The target was a phage tail assembly protein.

Target sequence: MKEIKLSKSVRAHGDELHVLELREPTGKDVRELGFPYTASGDAGVKMDAGVIAKYISRLAGVPPSSVDEMQPSDLNTISWEIVGFFLGNSAQDNS

Starting binder: SSEDYSIEELRNLIDSNRADMAVMRRILRKGPSEEMARIIRRELREVSARNEEYIAELRRKLA

All structures here were computed rather than measured, and every verdict on binding is a prediction drawn from the modeled interface.

The first variant changed I to L at position 40, in the binder's second helix, and was a poorer predicted binder. I40 had only grazed target L87, and with leucine the binder could not be placed reliably. The two side chains differ in branching rather than size, but so faint a contact did not explain the loss.

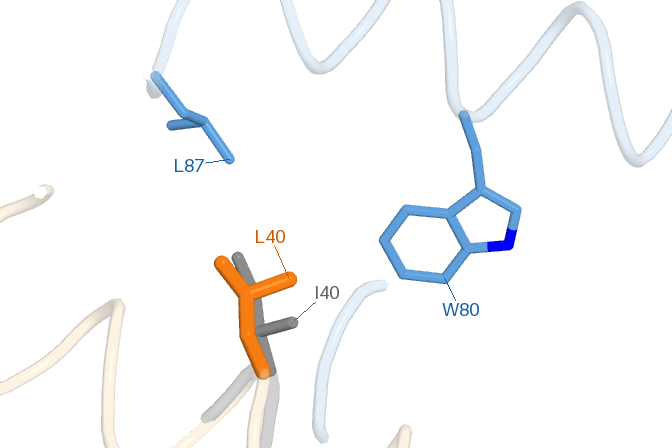
I to L at position 40 near target W80 and L87, with the old side chain gray, the new one orange and target residues blue. Each close-up shows one of several predicted models, with close polar atoms joined by dashes; the text counts only contacts that most of the models share.

Two substitutions came together next, S to E at position 16 in the first helix and I to K at position 39 in the second. The result was a far poorer predicted binder. S16 had brushed target S73 and T77, while I39 had rested against target A39, S40, G41 and G44. No dependable pose emerged. A charged lysine may have been ill suited to that patch of small residues, although the glutamate could also have contributed.

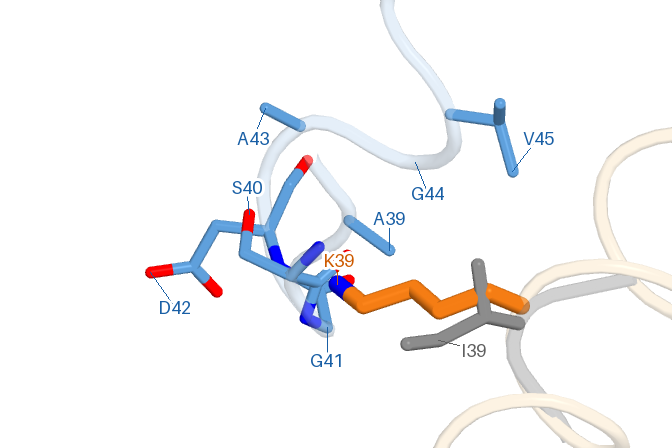
I to K at position 39, overlaid on the parent pose, beside target A39 through V45.

Changing M to F at position 36, in the second helix, gave a poorer predicted binder. M36 had packed against target A39 and L87, and the variant's placement was uncertain. Methionine can bend to follow a surface, so a rigid ring may have fitted less well despite being hydrophobic too.

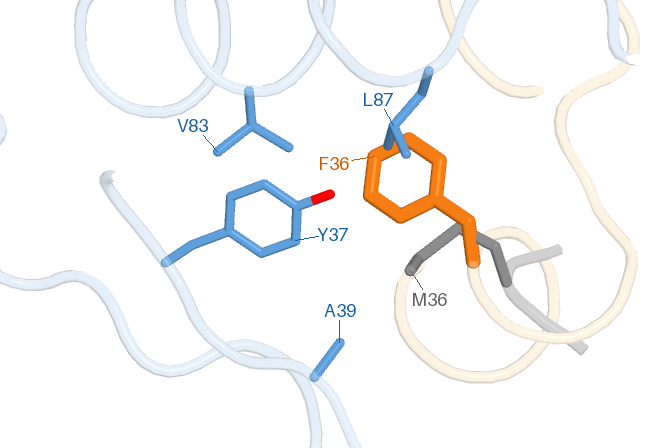
M to F at position 36, overlaid on the parent pose, with target Y37, A39, V83 and L87.

With R to Q at position 26 in the first helix and R to V at position 42 in the second, the design became a much poorer predicted binder. R26 had formed a salt bridge with target E81, though it also lay near the positive target K2. R42 had hydrogen bonded to the backbone of target G41. The new pose was unresolved, but glutamine cannot form a salt bridge and valine has no side-chain donor, so either loss could have mattered.

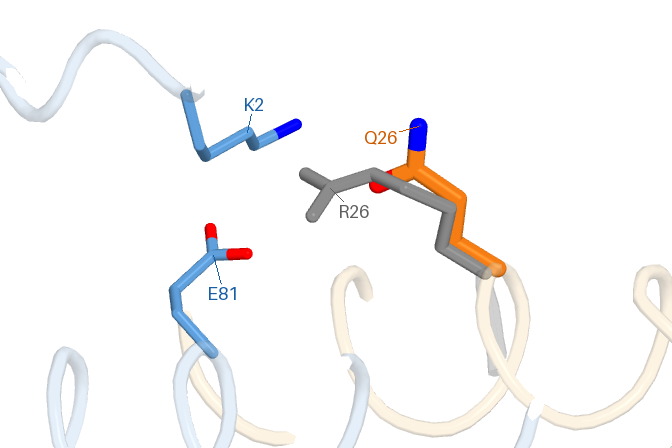
R to Q at position 26, overlaid on the parent pose, with target K2 and E81.

A variant carrying M to S at position 24 and R to P at position 26, both in the first helix, was also a far poorer predicted binder. M24 had lain against target W80, and R26 had paired with target E81. Modeling gave no trustworthy arrangement. Serine offers little surface to an indole ring, and proline both removes the charge and tends to disrupt the middle of a helix. These possible causes could not be separated.

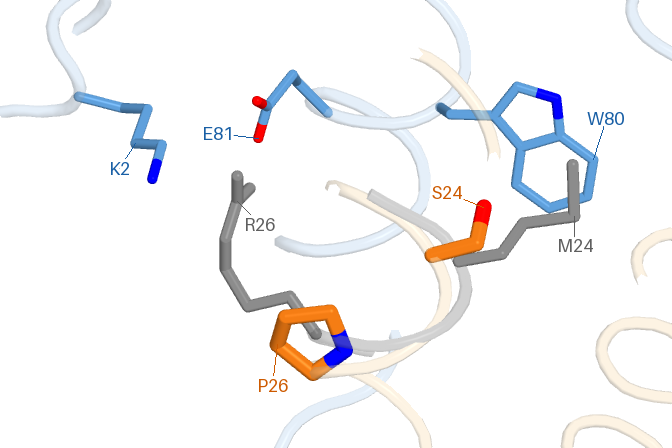
M to S at position 24 and R to P at position 26, overlaid on the parent pose, with target K2, W80 and E81.

The substitution of A to R at position 19, in the first helix, produced a better predicted binder. Alanine had scarcely reached target T77, whereas the long, positive arginine formed a salt bridge with target D74. That pairing probably outweighed the loss of packing between binder D20 and target W80. R19 was carried forward in the parent sequence.

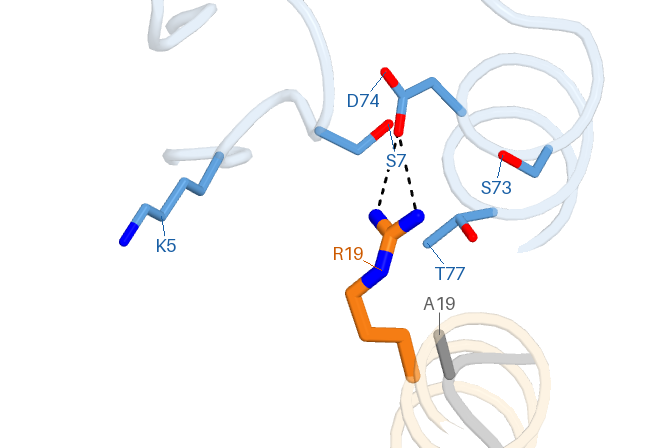
A to R at position 19, with target K5, S7, S73, D74 and T77.

In the loop between the helices, P to N at position 32 made neither a better nor a poorer predicted binder. Proline had skimmed target L87 and G88, and the asparagine amide hydrogen bonded to the backbone of that glycine. Binder K30 also settled against target G88, but binder I27 lost its packing on target W80. The gains and the loss may have canceled, and the parent sequence kept P32.

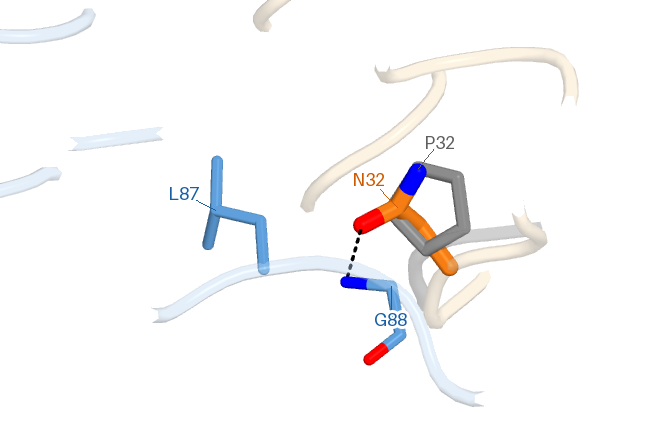
P to N at position 32, beside target L87 and G88.

Combining I to L at position 27, in the first helix, with M to F at position 36 yielded a far poorer predicted binder. In the parent sequence, I27 had contacted target W80, G84 and L87, and M36 had covered target A39 and L87. The variant could not be docked with confidence. Phenylalanine had already been unfavorable alone, on the starting sequence, so the role of the leucine remained unclear.

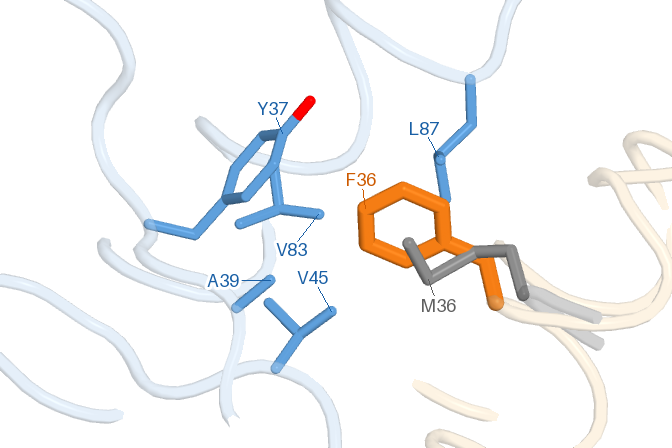
M to F at position 36, with target Y37, A39, V45, V83 and L87.

The loop was then altered by G to D at position 31 and P to A at position 32, which made a much poorer predicted binder. G31 had been in marginal contact with target G88, and P32 with target L87 and G88. Such light contacts did not account for the variant's lack of a reliable pose. Glycine permits backbone angles that other residues resist, so the shape of the turn may have suffered.

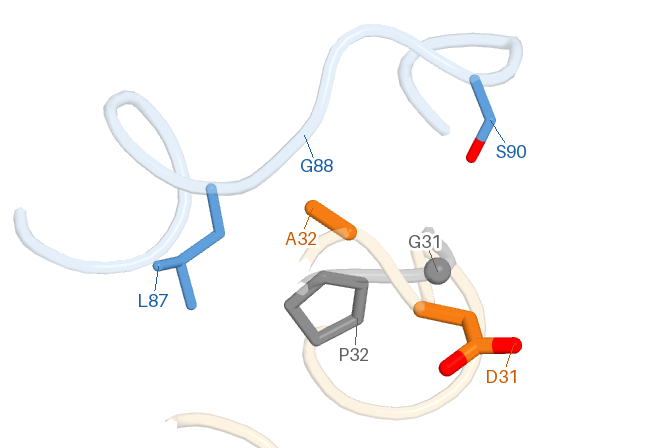
G to D at position 31 and P to A at position 32, near target L87, G88 and S90.

A far poorer predicted binder likewise resulted from I to V at position 27 together with E to Q at position 35, in the second helix. I27 had packed against target W80, G84 and L87, while E35 had hardly met target G41. The binding geometry became uncertain. Valine is one carbon shorter and may have left the hydrophobic patch underfilled, but the loss of charge at position 35 was not tested separately.

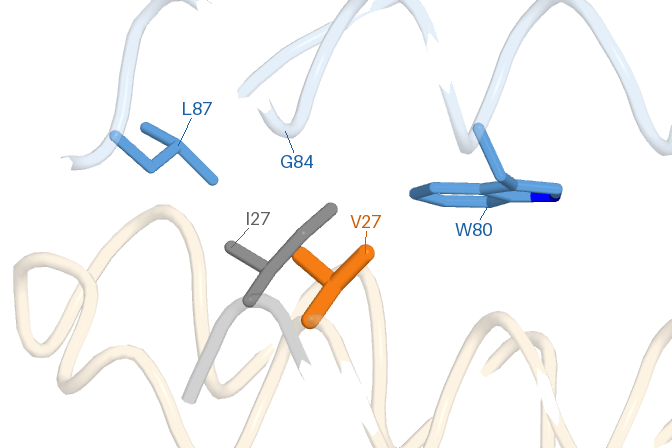
I to V at position 27, with target W80, G84 and L87.

The pair V to M at position 23, in the first helix, and M to Y at position 36 left the design a much poorer predicted binder. V23 had sat against target W80 and E81, and M36 against target A39 and L87. No convincing pose was found. The outcome was consistent with an aromatic ring fitting badly at position 36, though the longer side chain at position 23 might have shared the blame.

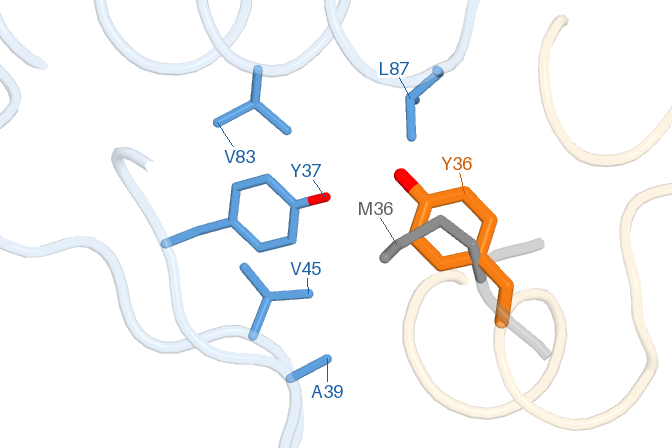
M to Y at position 36, with target Y37, A39, V45, V83 and L87.

After D to P at position 20, in the first helix, the variant was about as good a predicted binder as the parent sequence. Aspartate had hydrogen bonded to target N76 and T77, whereas proline only brushed those residues and target W80. Binder K30 also lost its hydrogen bond to the backbone of target G84. These bonds appeared dispensable, perhaps because exposed polar groups can bond to water instead. The parent sequence was unchanged.

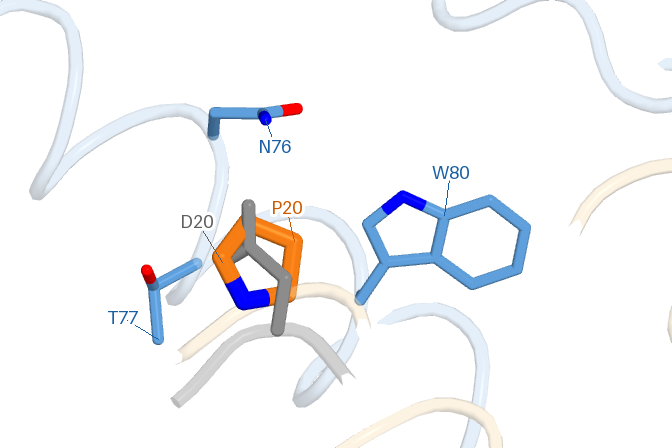
D to P at position 20, with target N76, T77 and W80.

I to L at position 40 was tried again, now with R19 present, and gave a poorer predicted binder. Isoleucine had lightly touched target W80 and L87, and leucine packed against the tryptophan. Closer contact with an aromatic ring would ordinarily seem helpful, so the contacts did not explain this result.

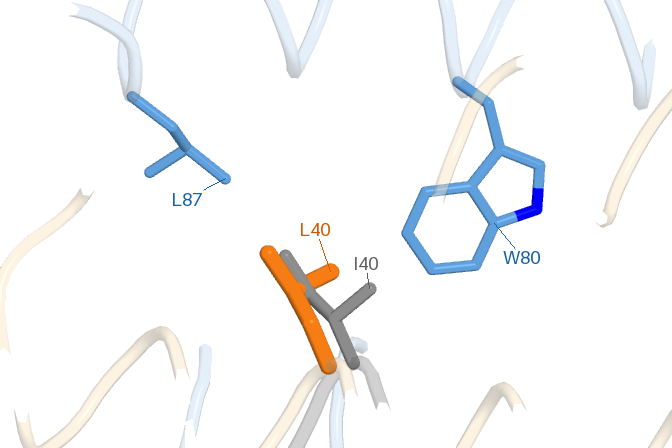
I to L at position 40, beside target W80 and L87.

Pairing D to P at position 20 with V to I at position 23 created a better predicted binder. P20 exchanged the hydrogen bonds to target N76 and T77 for packing on target W80. The larger I23 kept valine's contacts with target W80 and E81 and also reached target T77. Binder I40 gained packing on the tryptophan as binder I27 lost it, and binder K30 gave up its bond to target G84.

Since proline alone had been neutral, the isoleucine probably helped, either by itself or by working with P20 to improve the nonpolar fit around target W80. Both substitutions entered the parent sequence.

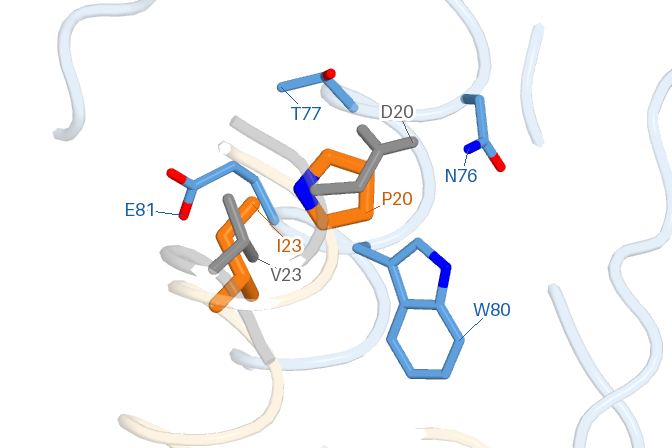
V to I at position 23 and D to P at position 20, with target N76, T77, W80 and E81.

A variant with P to T at position 32 and I to F at position 39 proved a poorer predicted binder. T32 just reached target L87, where proline had grazed target L87 and S90. F39 packed on target V45 instead of isoleucine's site along target A39, S40, G41 and G44, and the whole binder shifted.

Binder R19 lost its salt bridge to target D74 and a hydrogen bond to the backbone of target K5, pairing instead with target E81. Binder I23 left target T77, while binder E35 gained contacts with target A39 and S40. The bulky ring may have forced this move, although it was not tested without the threonine.

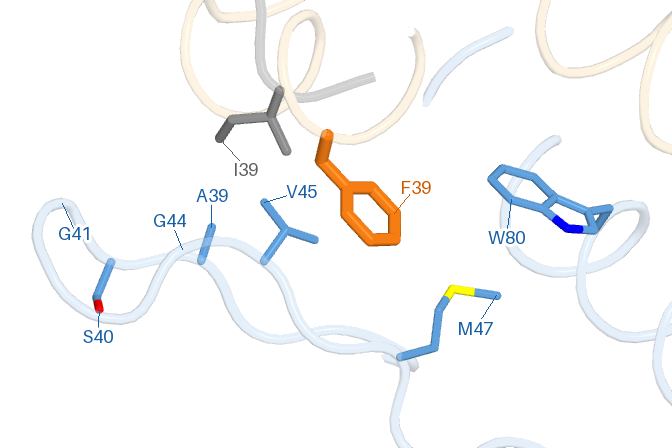
I to F at position 39, with target A39, S40, G41, G44, V45, M47 and W80.

Together, P to N at position 32 and I to L at position 40 made a better predicted binder. N32 replaced proline's faint contacts with target L87 and S90 by a hydrogen bond to the backbone of target G88. L40 packed against target W80 and L87, just as isoleucine had in this parent sequence.

On earlier backgrounds, the asparagine alone had been neutral and the leucine alone unfavorable. The benefit therefore seemed to depend on their combination, on the presence of P20 and I23, or on both. The parent sequence took on N32 and L40.

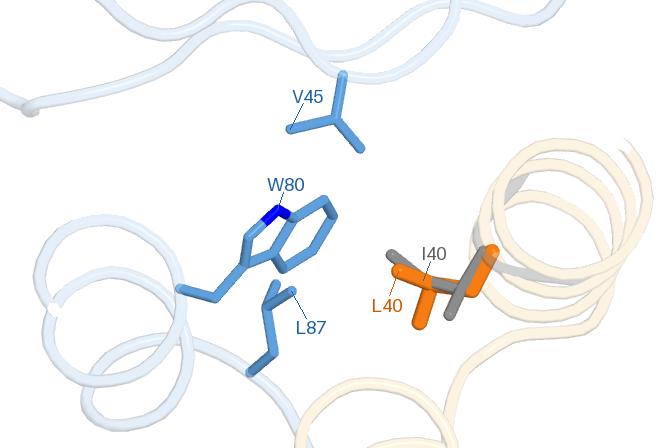
I to L at position 40, with target V45, W80 and L87.

Substituting E to I at position 43, in the second helix, led to a far poorer predicted binder. E43 had packed on target W80 in the starting design but by now only skirted target G44 and V45. The variant had no well-defined pose, which those slight contacts did not explain. The glutamate may have helped to stabilize the binder's own fold.

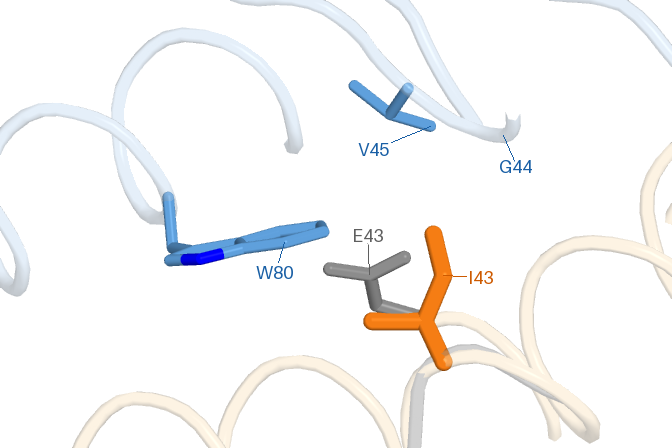
E to I at position 43, near target G44, V45 and W80.

R to Q at position 26 with I to T at position 27 made the design a much poorer predicted binder. Q26 no longer lay near target K2, but it lost the salt bridge to target E81 and instead packed against and hydrogen bonded to target D93. T27 retained contact with target L87, left target G84 and hydrogen bonded to target N89.

The binder shifted as well. Binder R19 abandoned target D74 and K5 for target E81, close to the like charge of target K2. Binder K30 came away from target G88, and binder S16 met target S73. The new contacts apparently could not replace the original charge pairs and hydrophobic packing, though neither substitution could be blamed alone.

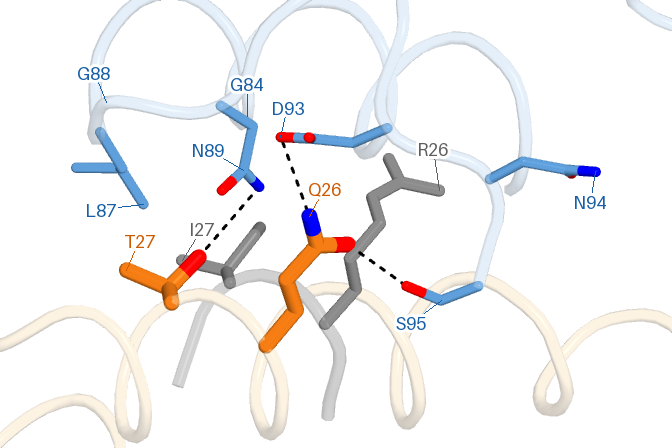
R to Q at position 26 and I to T at position 27, with target G84, L87, G88, N89 and D93 through S95.

The best design overall carried A to R at position 19, D to P at position 20, V to I at position 23, P to N at position 32 and I to L at position 40. It was a far better predicted binder than the starting design, with a confidently modeled interface.

Final binder: SSEDYSIEELRNLIDSNRRPMAIMRRILRKGNSEEMARILRRELREVSARNEEYIAELRRKLA

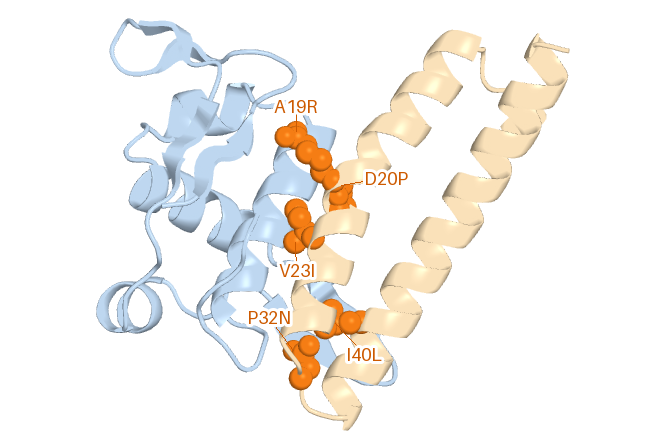
The final complex, with the target pale blue, the binder pale orange and the side chains that differ from the start as orange spheres.

For this target, the predictions favored nonpolar, nonaromatic side chains around target W80 and L87. Binder I23 and M24 packed on the tryptophan, I27 and M36 on the leucine, and L40 on both, although L40 was favorable only alongside other substitutions. Binder I39 covered the small target residues A39, S40, G41 and G44. Proline was tolerated at position 20 and was part of a gain when paired with I23.

Around this core, the predictions favored arginine at binder positions 19 and 26, pairing with target D74 and E81 respectively. Of these, R19 was shown to help as a single substitution. The target's backbone supplied further anchors, with binder R19 bonding to target K5, binder R42 to target G41, binder N32 to target G88, and the backbone of binder K30 and G31 to target N89.

The predictions disfavored phenylalanine at position 36 and isoleucine in place of E43. Variants that put tyrosine at position 36, placed a ring or a charge at position 39, shrank M24, or replaced R26, I27, G31 or R42 were also poorer predicted binders. Each of those carried two substitutions, so they marked changes to avoid with less certainty.